Client: The target is the anti-CBASS protein Acb1 from Risingsunvirus risingsun, possibly just one domain of it: MGLGYIDVKLDSKQEDDLIRDLTTLGIKALPKGKYHCTVIYDKREELDKPLCDIDPEQVFEAHVVEVKPLGDALVFTMTSKDIYDEFRRLQEAGYQHSFPELLVHMSICYDFSAYDKLKVEQFMGRWIGRNIQFSRESLQPVKY

The starting binder is this nanobody: EVQLVESGGGLVQAGGSLRLSCVASGINFSEEAFAWYRQPPGNERDWVATIYKSFLGYADSVKGRFTVSRDNAKNTLYLQMNSLEPEDTATYYCWDIRRFIWGQGTLVTVSS

Folding the sequences together gives this model.
Amino acid sequence: MGLGYIDVKLDSKQEDDLIRDLTTLGIKALPKGKYHCTVIYDKREELDKPLCDIDPEQVFEAHVVEVKPLGDALVFTMTSKDIYDEFRRLQEAGYQHSFPELLVHMSICYDFSAYDKLKVEQFMGRWIGRNIQFSRESLQPVKY
Amino acid sequence: EVQLVESGGGLVQAGGSLRLSCVASGINFSEEAFAWYRQPPGNERDWVATIYKSFLGYADSVKGRFTVSRDNAKNTLYLQMNSLEPEDTATYYCWDIRRFIWGQGTLVTVSS
């Protein structure tokens, strides 16, 4: 497996708030520690070492724009100058994103079609437009 | 050409109230999601409130004191701010979330 997956993790306190909001509405949240946003996904199997340094202390701000389906997940789509700048820095270091564009998003829950539409919309109202923060950037192997 | 214009800021004593307005032009106002943000002096913009359809969200620091509402006939978003504290001093911005359009801001100063 190649070493080409870089993500950032949702701020721990905001993650607690997110899990609480979902659980209060009867929506199954991901486990604590699983909320994250992909910065780059490079599926090349020949990547065997880091192409540049990353800083786990760096903070990346994002704004929640939309809550929508992506596959069988419900996701936040977000805007983030910070995440896009890091994506470009990683590309300049030699990483090649395996999709045409970076979609800045975070999976919120799965199997969302099983949930009451009104509760999902109530959740949307609490989070759309908020600023959220990511850190603890990490480089991981791509899994197939 | 979508444009957002905030107004209603000013100087107010602690414990007082202000009502901010944000007039939108060039959009179908009734289906849009809007947010209020504030930027205290020397700090970054922080989320204050969101209105999305009939749903409302508030930052913990303003919950129970601030109310967001809208008048679709006037294409106007409101922020009613009650029980103001010096910590509420900031430039307040409205934001059309989907179009990424910010207003110019209106300054609120809360004195003790």

How does it sit on the target?

Consultant: It has no reliably predicted position, so its contacts are unknown. All structures here are computed, and each effect comes from comparing predicted interfaces rather than from measurement. Each trial mutates the binder and is judged against the current lead, initially this starting design.

Client: Trial 1 makes T50N and F55Y in CDR2 and W95Y in CDR3. Your verdict: tighter, looser or the same?

Consultant: Looser, by prediction. The mutations add polarity, but with no dependable pose I can't say whether that is why.

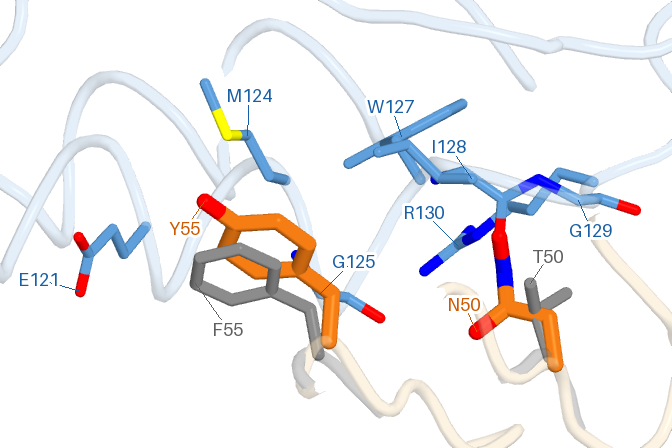
F55Y and T50N near target E121, M124 and I128, with the old binder laid onto the new pose, old side chains gray, new ones orange and target residues blue. Dashes in these pictures mark polar contacts in a single prediction; the text follows the consensus of the predictions, so the two can differ.

Client: Trial 2 puts small, polar threonines into CDR2 with Y52T and L56T. Frankly, is that bad news?

Consultant: Yes, predicted binding suffers. Both remove hydrophobic surface, though no trustworthy contacts link that to the loss.

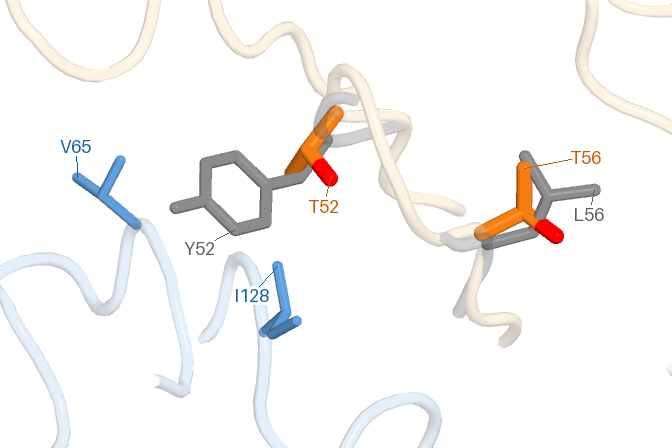
Y52T and L56T near target V65 and I128, with the old binder laid onto the new pose.

Client: How would you describe the impact of trial 3, K53R in CDR2 with R98I in CDR3?

Consultant: Negative, as modelled. One keeps a positive charge and the other removes one, but the placement stays unresolved, as does the cause.

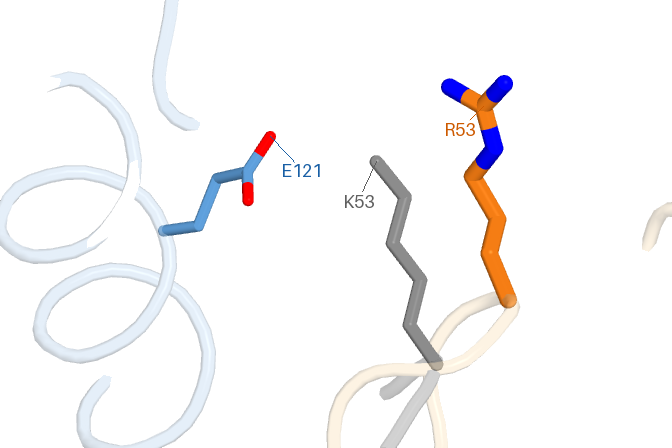
K53R with target E121.

Client: Does trial 4, A33M in CDR1 with Y52R in CDR2, impair binding?

Consultant: Yes, it is expected to. Position 33 grows and position 52 trades a ring for a charge, with no settled interface to explain the result.

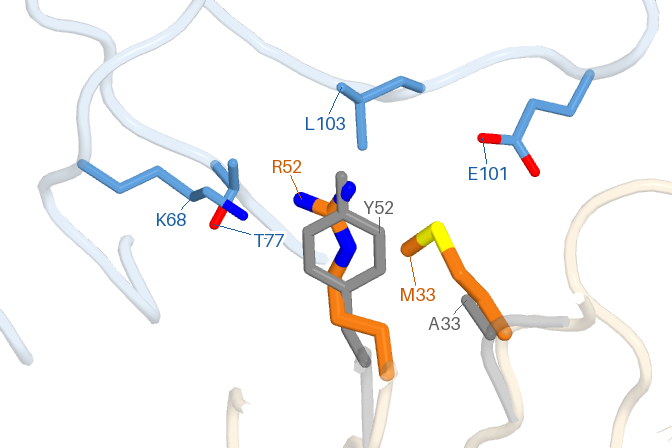
Y52R and A33M near target K68, T77, E101 and L103, with the old binder laid onto the new pose.

Client: Any penalty from trial 5, E32S in CDR1?

Consultant: Yes, a predicted penalty. It belongs to replacing this glutamate alone, though I can't name a target partner for either side chain.

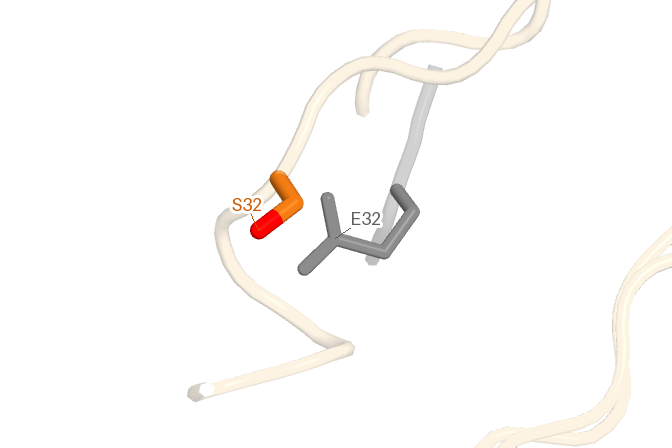
E32S, with no target residue close enough to draw.

Client: Trial 6 is L56H in CDR2. Tighter, looser or the same?

Consultant: About the same in the prediction, so it isn't kept. The histidine only grazes target G125, which may be why it matters little.

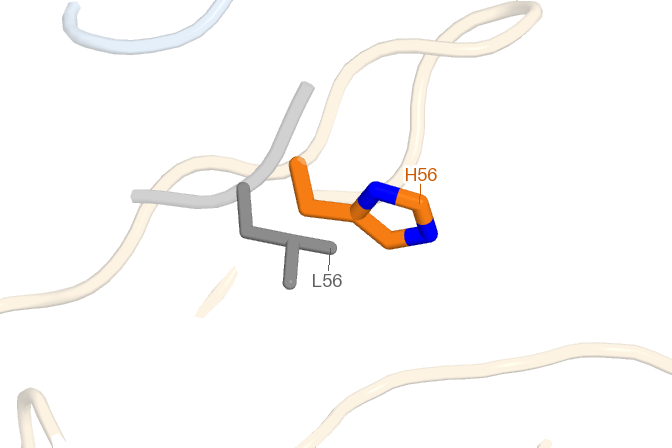
L56H, with no target residue within drawing range.

Client: Is trial 7, F55V in CDR2 with W95Y in CDR3, bad news?

Consultant: Yes, computed binding suffers. Two large aromatic side chains give way to smaller ones, but the pose is too uncertain to show what is lost.

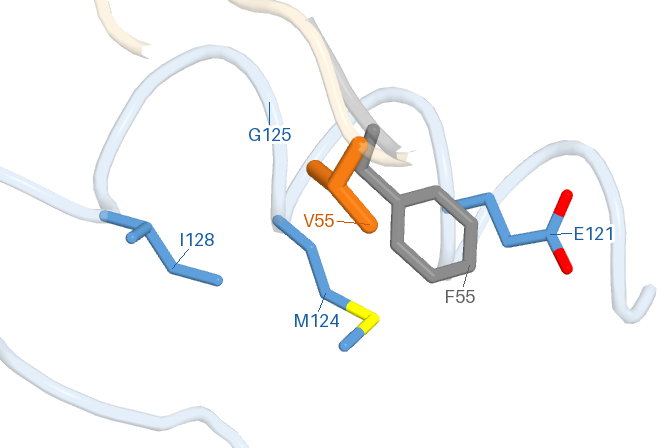
F55V near target E121, M124, G125 and I128, with the old binder laid onto the new pose.

Client: What is the impact of trial 8, T50N and F55K in CDR2?

Consultant: Negative, the prediction suggests. A flexible, charged lysine replaces a hydrophobic ring, but I can't separate its effect from the asparagine's or assign either any contacts.

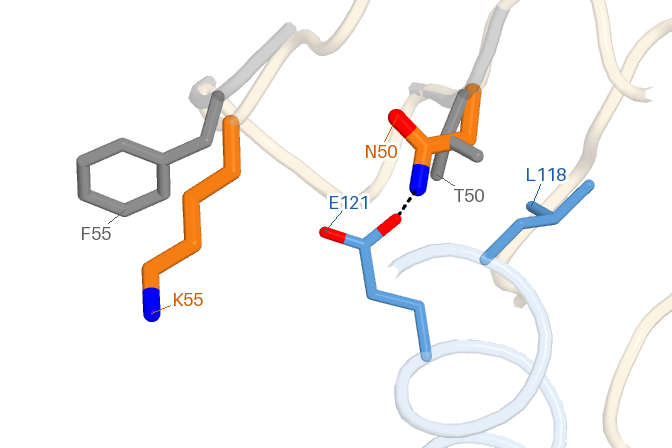
F55K and T50N near target L118 and E121, with the old binder laid onto the new pose.

Client: Does trial 9, F55Y in CDR2 with R98E in CDR3, impair binding?

Consultant: Yes, modelled binding is impaired. The pair adds a hydroxyl and reverses a charge, and the doubtful placement offers no explanation.

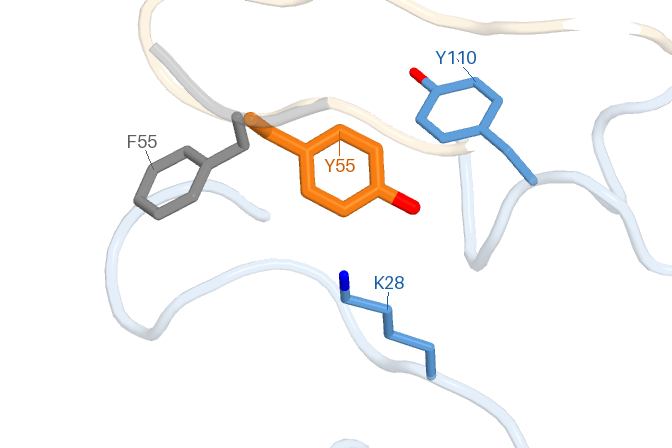
F55Y near target K28 and Y110, with the old binder laid onto the new pose.

Client: Any penalty from trial 10, Y52A in CDR2?

Consultant: Yes, one is predicted. This single mutation suggests that the tyrosine offers something alanine cannot, although neither pose is firm enough to say what.

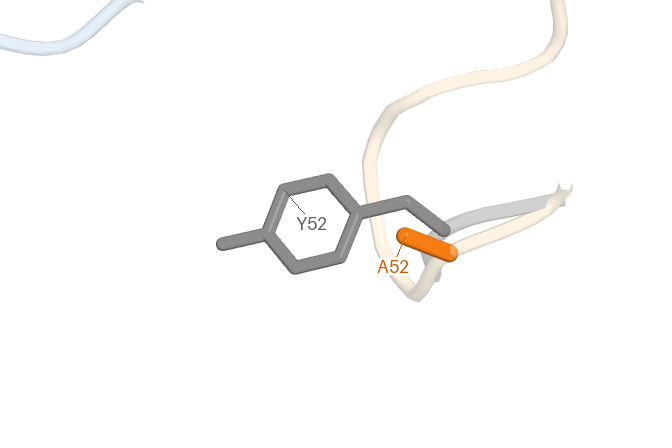
Y52A, with the old binder laid onto the new pose and no target residue close enough to draw.

Client: Trial 11 exchanges aromatics, with F55W in CDR2 and W95F in CDR3. Your verdict?

Consultant: Looser, as computed. Simply keeping rings at both positions seems insufficient, though the contacts remain unknown. The starting design is still the current lead.

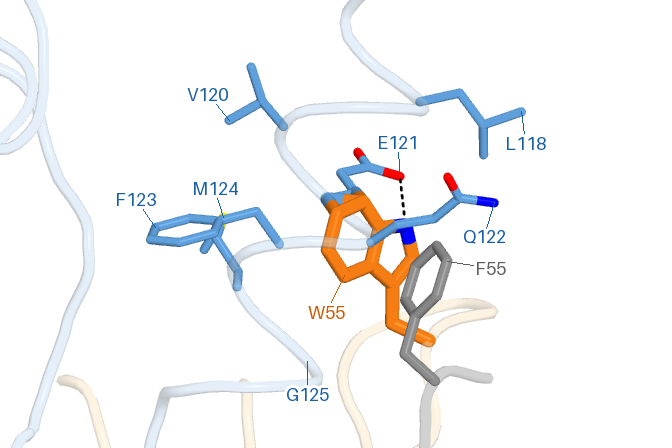
F55W with target L118, E121, Q122 and M124.

Client: Is trial 12, A33P in CDR1 with F100D in CDR3, bad news?

Consultant: No, good news: predicted binding rises sharply, and this becomes the current lead. The binder now has a defined position, where its P33 brushes target I128 and its D100 makes no lasting contact.

Those contacts hardly explain so large a gain. Proline may stiffen CDR1, or replacing a hydrophobic ring with aspartate may change how CDR3 lies. Neither mutation can take the credit alone.

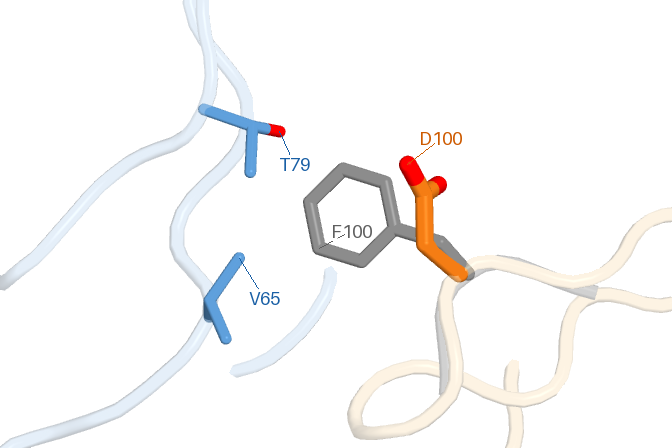
F100D with target V65 and T79.

Client: Trial 13 combines L56M and G57L in CDR2 with R98G in CDR3. In the current lead, L56 and G57 skim target G125, and R98 forms a salt bridge with target E66. How would you describe the impact?

Consultant: Strongly negative in the prediction, and the binder loses its defined position. Leucine may crowd a spot where glycine lets the backbone approach, while R98G removes the salt bridge and could loosen the loop. The methionine may contribute too. None is kept.

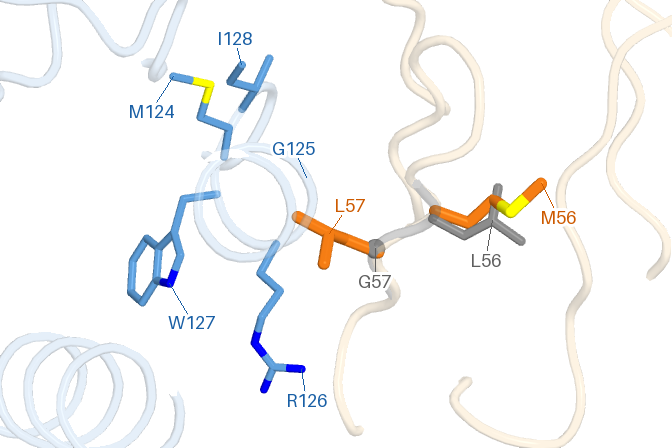
G57L and L56M near target M124 through I128, with the variant laid onto the earlier design's pose.

Client: Trial 14 makes T50P in CDR2 and I97T in CDR3. T50 hydrogen-bonds to the backbone of target I128, and I97 rests against target V65, I128 and G129. Does the pair impair binding?

Consultant: Yes, severely by prediction, so the current lead stands. No reliable pose remains. Proline lacks threonine's hydroxyl and may distort the strand, while threonine at 97 offers less hydrophobic surface to a nonpolar patch. Either could be responsible.

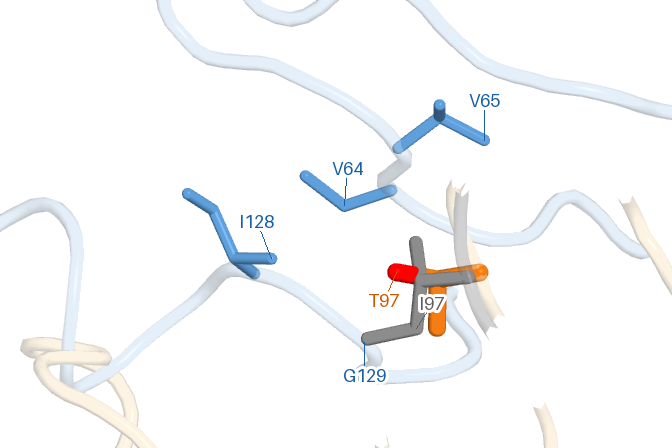
I97T near target V64, V65, I128 and G129, with the variant laid onto the earlier design's pose.

Client: Trial 15 makes S30A in CDR1, plus S54T and L56T in CDR2. Neither serine has a persistent contact, and L56 lightly touches target G125. Any penalty?

Consultant: None; it's a predicted bonus, and all three join the current lead. A30 and T54 make no stable contact, and T56 still just grazes G125. However, neighbouring binder G57 gains a backbone-to-backbone hydrogen bond with target G125.

Threonine favors extended backbones, so it may help align this stretch. But L56T also appears in the unfavorable trial 2, with a different partner and background, and it is never isolated.

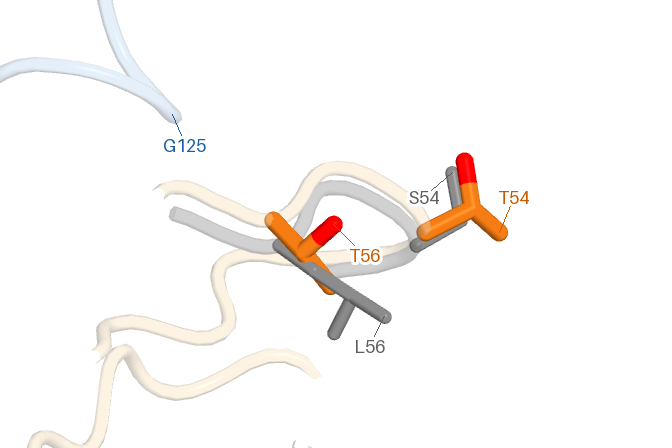
L56T and S54T with target G125.

Client: Trial 16 is T50S in CDR2. T50 now lies against target I128 as well as hydrogen-bonding to its backbone. Tighter, looser or the same?

Consultant: Tighter, as modelled, so it is kept. Serine retains the hydrogen bond but gives up the packing. Binder Y52 also loses its contact with target I128, and binder E44 comes near the like-charged target E61. Those shifts don't explain a gain; perhaps dropping the methyl group eases a tight fit while preserving the hydroxyl.

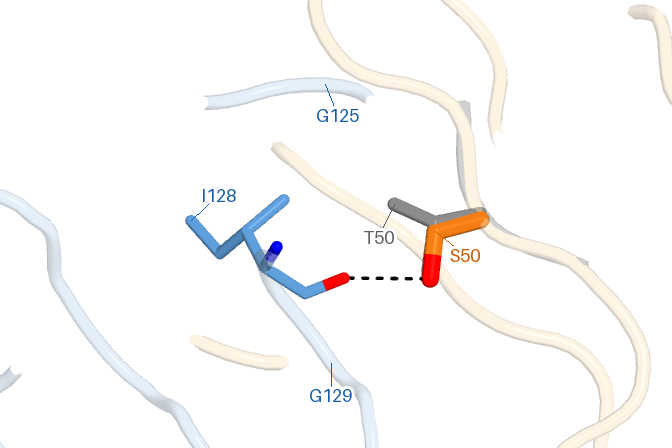
T50S with target G125, I128 and G129.

Client: Which design is best overall?

Consultant: The one carrying S30A, A33P, T50S, S54T, L56T and F100D. It has a confidently modelled interface and is predicted to bind far better than the start: EVQLVESGGGLVQAGGSLRLSCVASGINFAEEPFAWYRQPPGNERDWVASIYKTFTGYADSVKGRFTVSRDNAKNTLYLQMNSLEPEDTATYYCWDIRRDIWGQGTLVTVSS

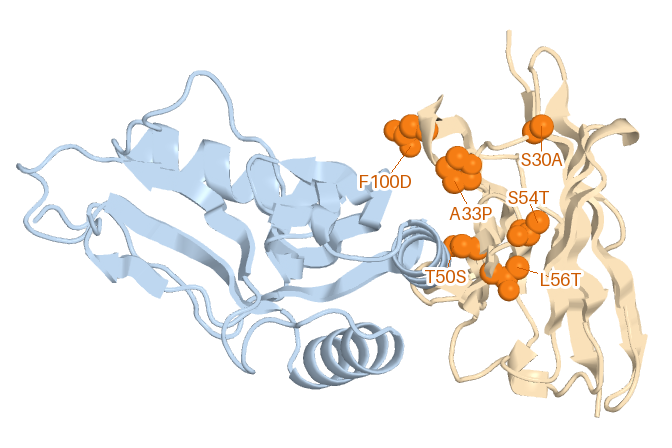
The whole final complex, with the target pale blue, the binder pale orange and side chains that differ from the start as orange spheres.

Client: What does this target want from a binder?

Consultant: The predictions favor hydrophobic and aromatic cover around target V65, I128 and G129. Binder I97 touches all three, W95 lies against target H63, V65 and G129, and P33 meets I128. Framework aromatics Y37 and W47 extend that cover along target G129 to N131 and add hydrogen bonds.

In CDR2, they favor a small hydroxyl side chain at 50 for the backbone of target I128, and glycine at 57 to pair with target G125. Binder aromatics Y52 and F55 lie against the target helix around E121, with which the binder's positive K53 forms a salt bridge. They also favor keeping P33 with D100, and A30 with T54 and T56, despite their few direct contacts.

They argue against stripping the ring from binder Y52 or replacing E32 with serine. More tentatively, since these mutations come in groups, they disfavor proline or asparagine at 50, bulk at 57, a polar residue at 97, and replacing F55, W95 or R98. Binder E44 and D60 remain near like charges, target E61 and D17 respectively, and whether relieving that helps is untested.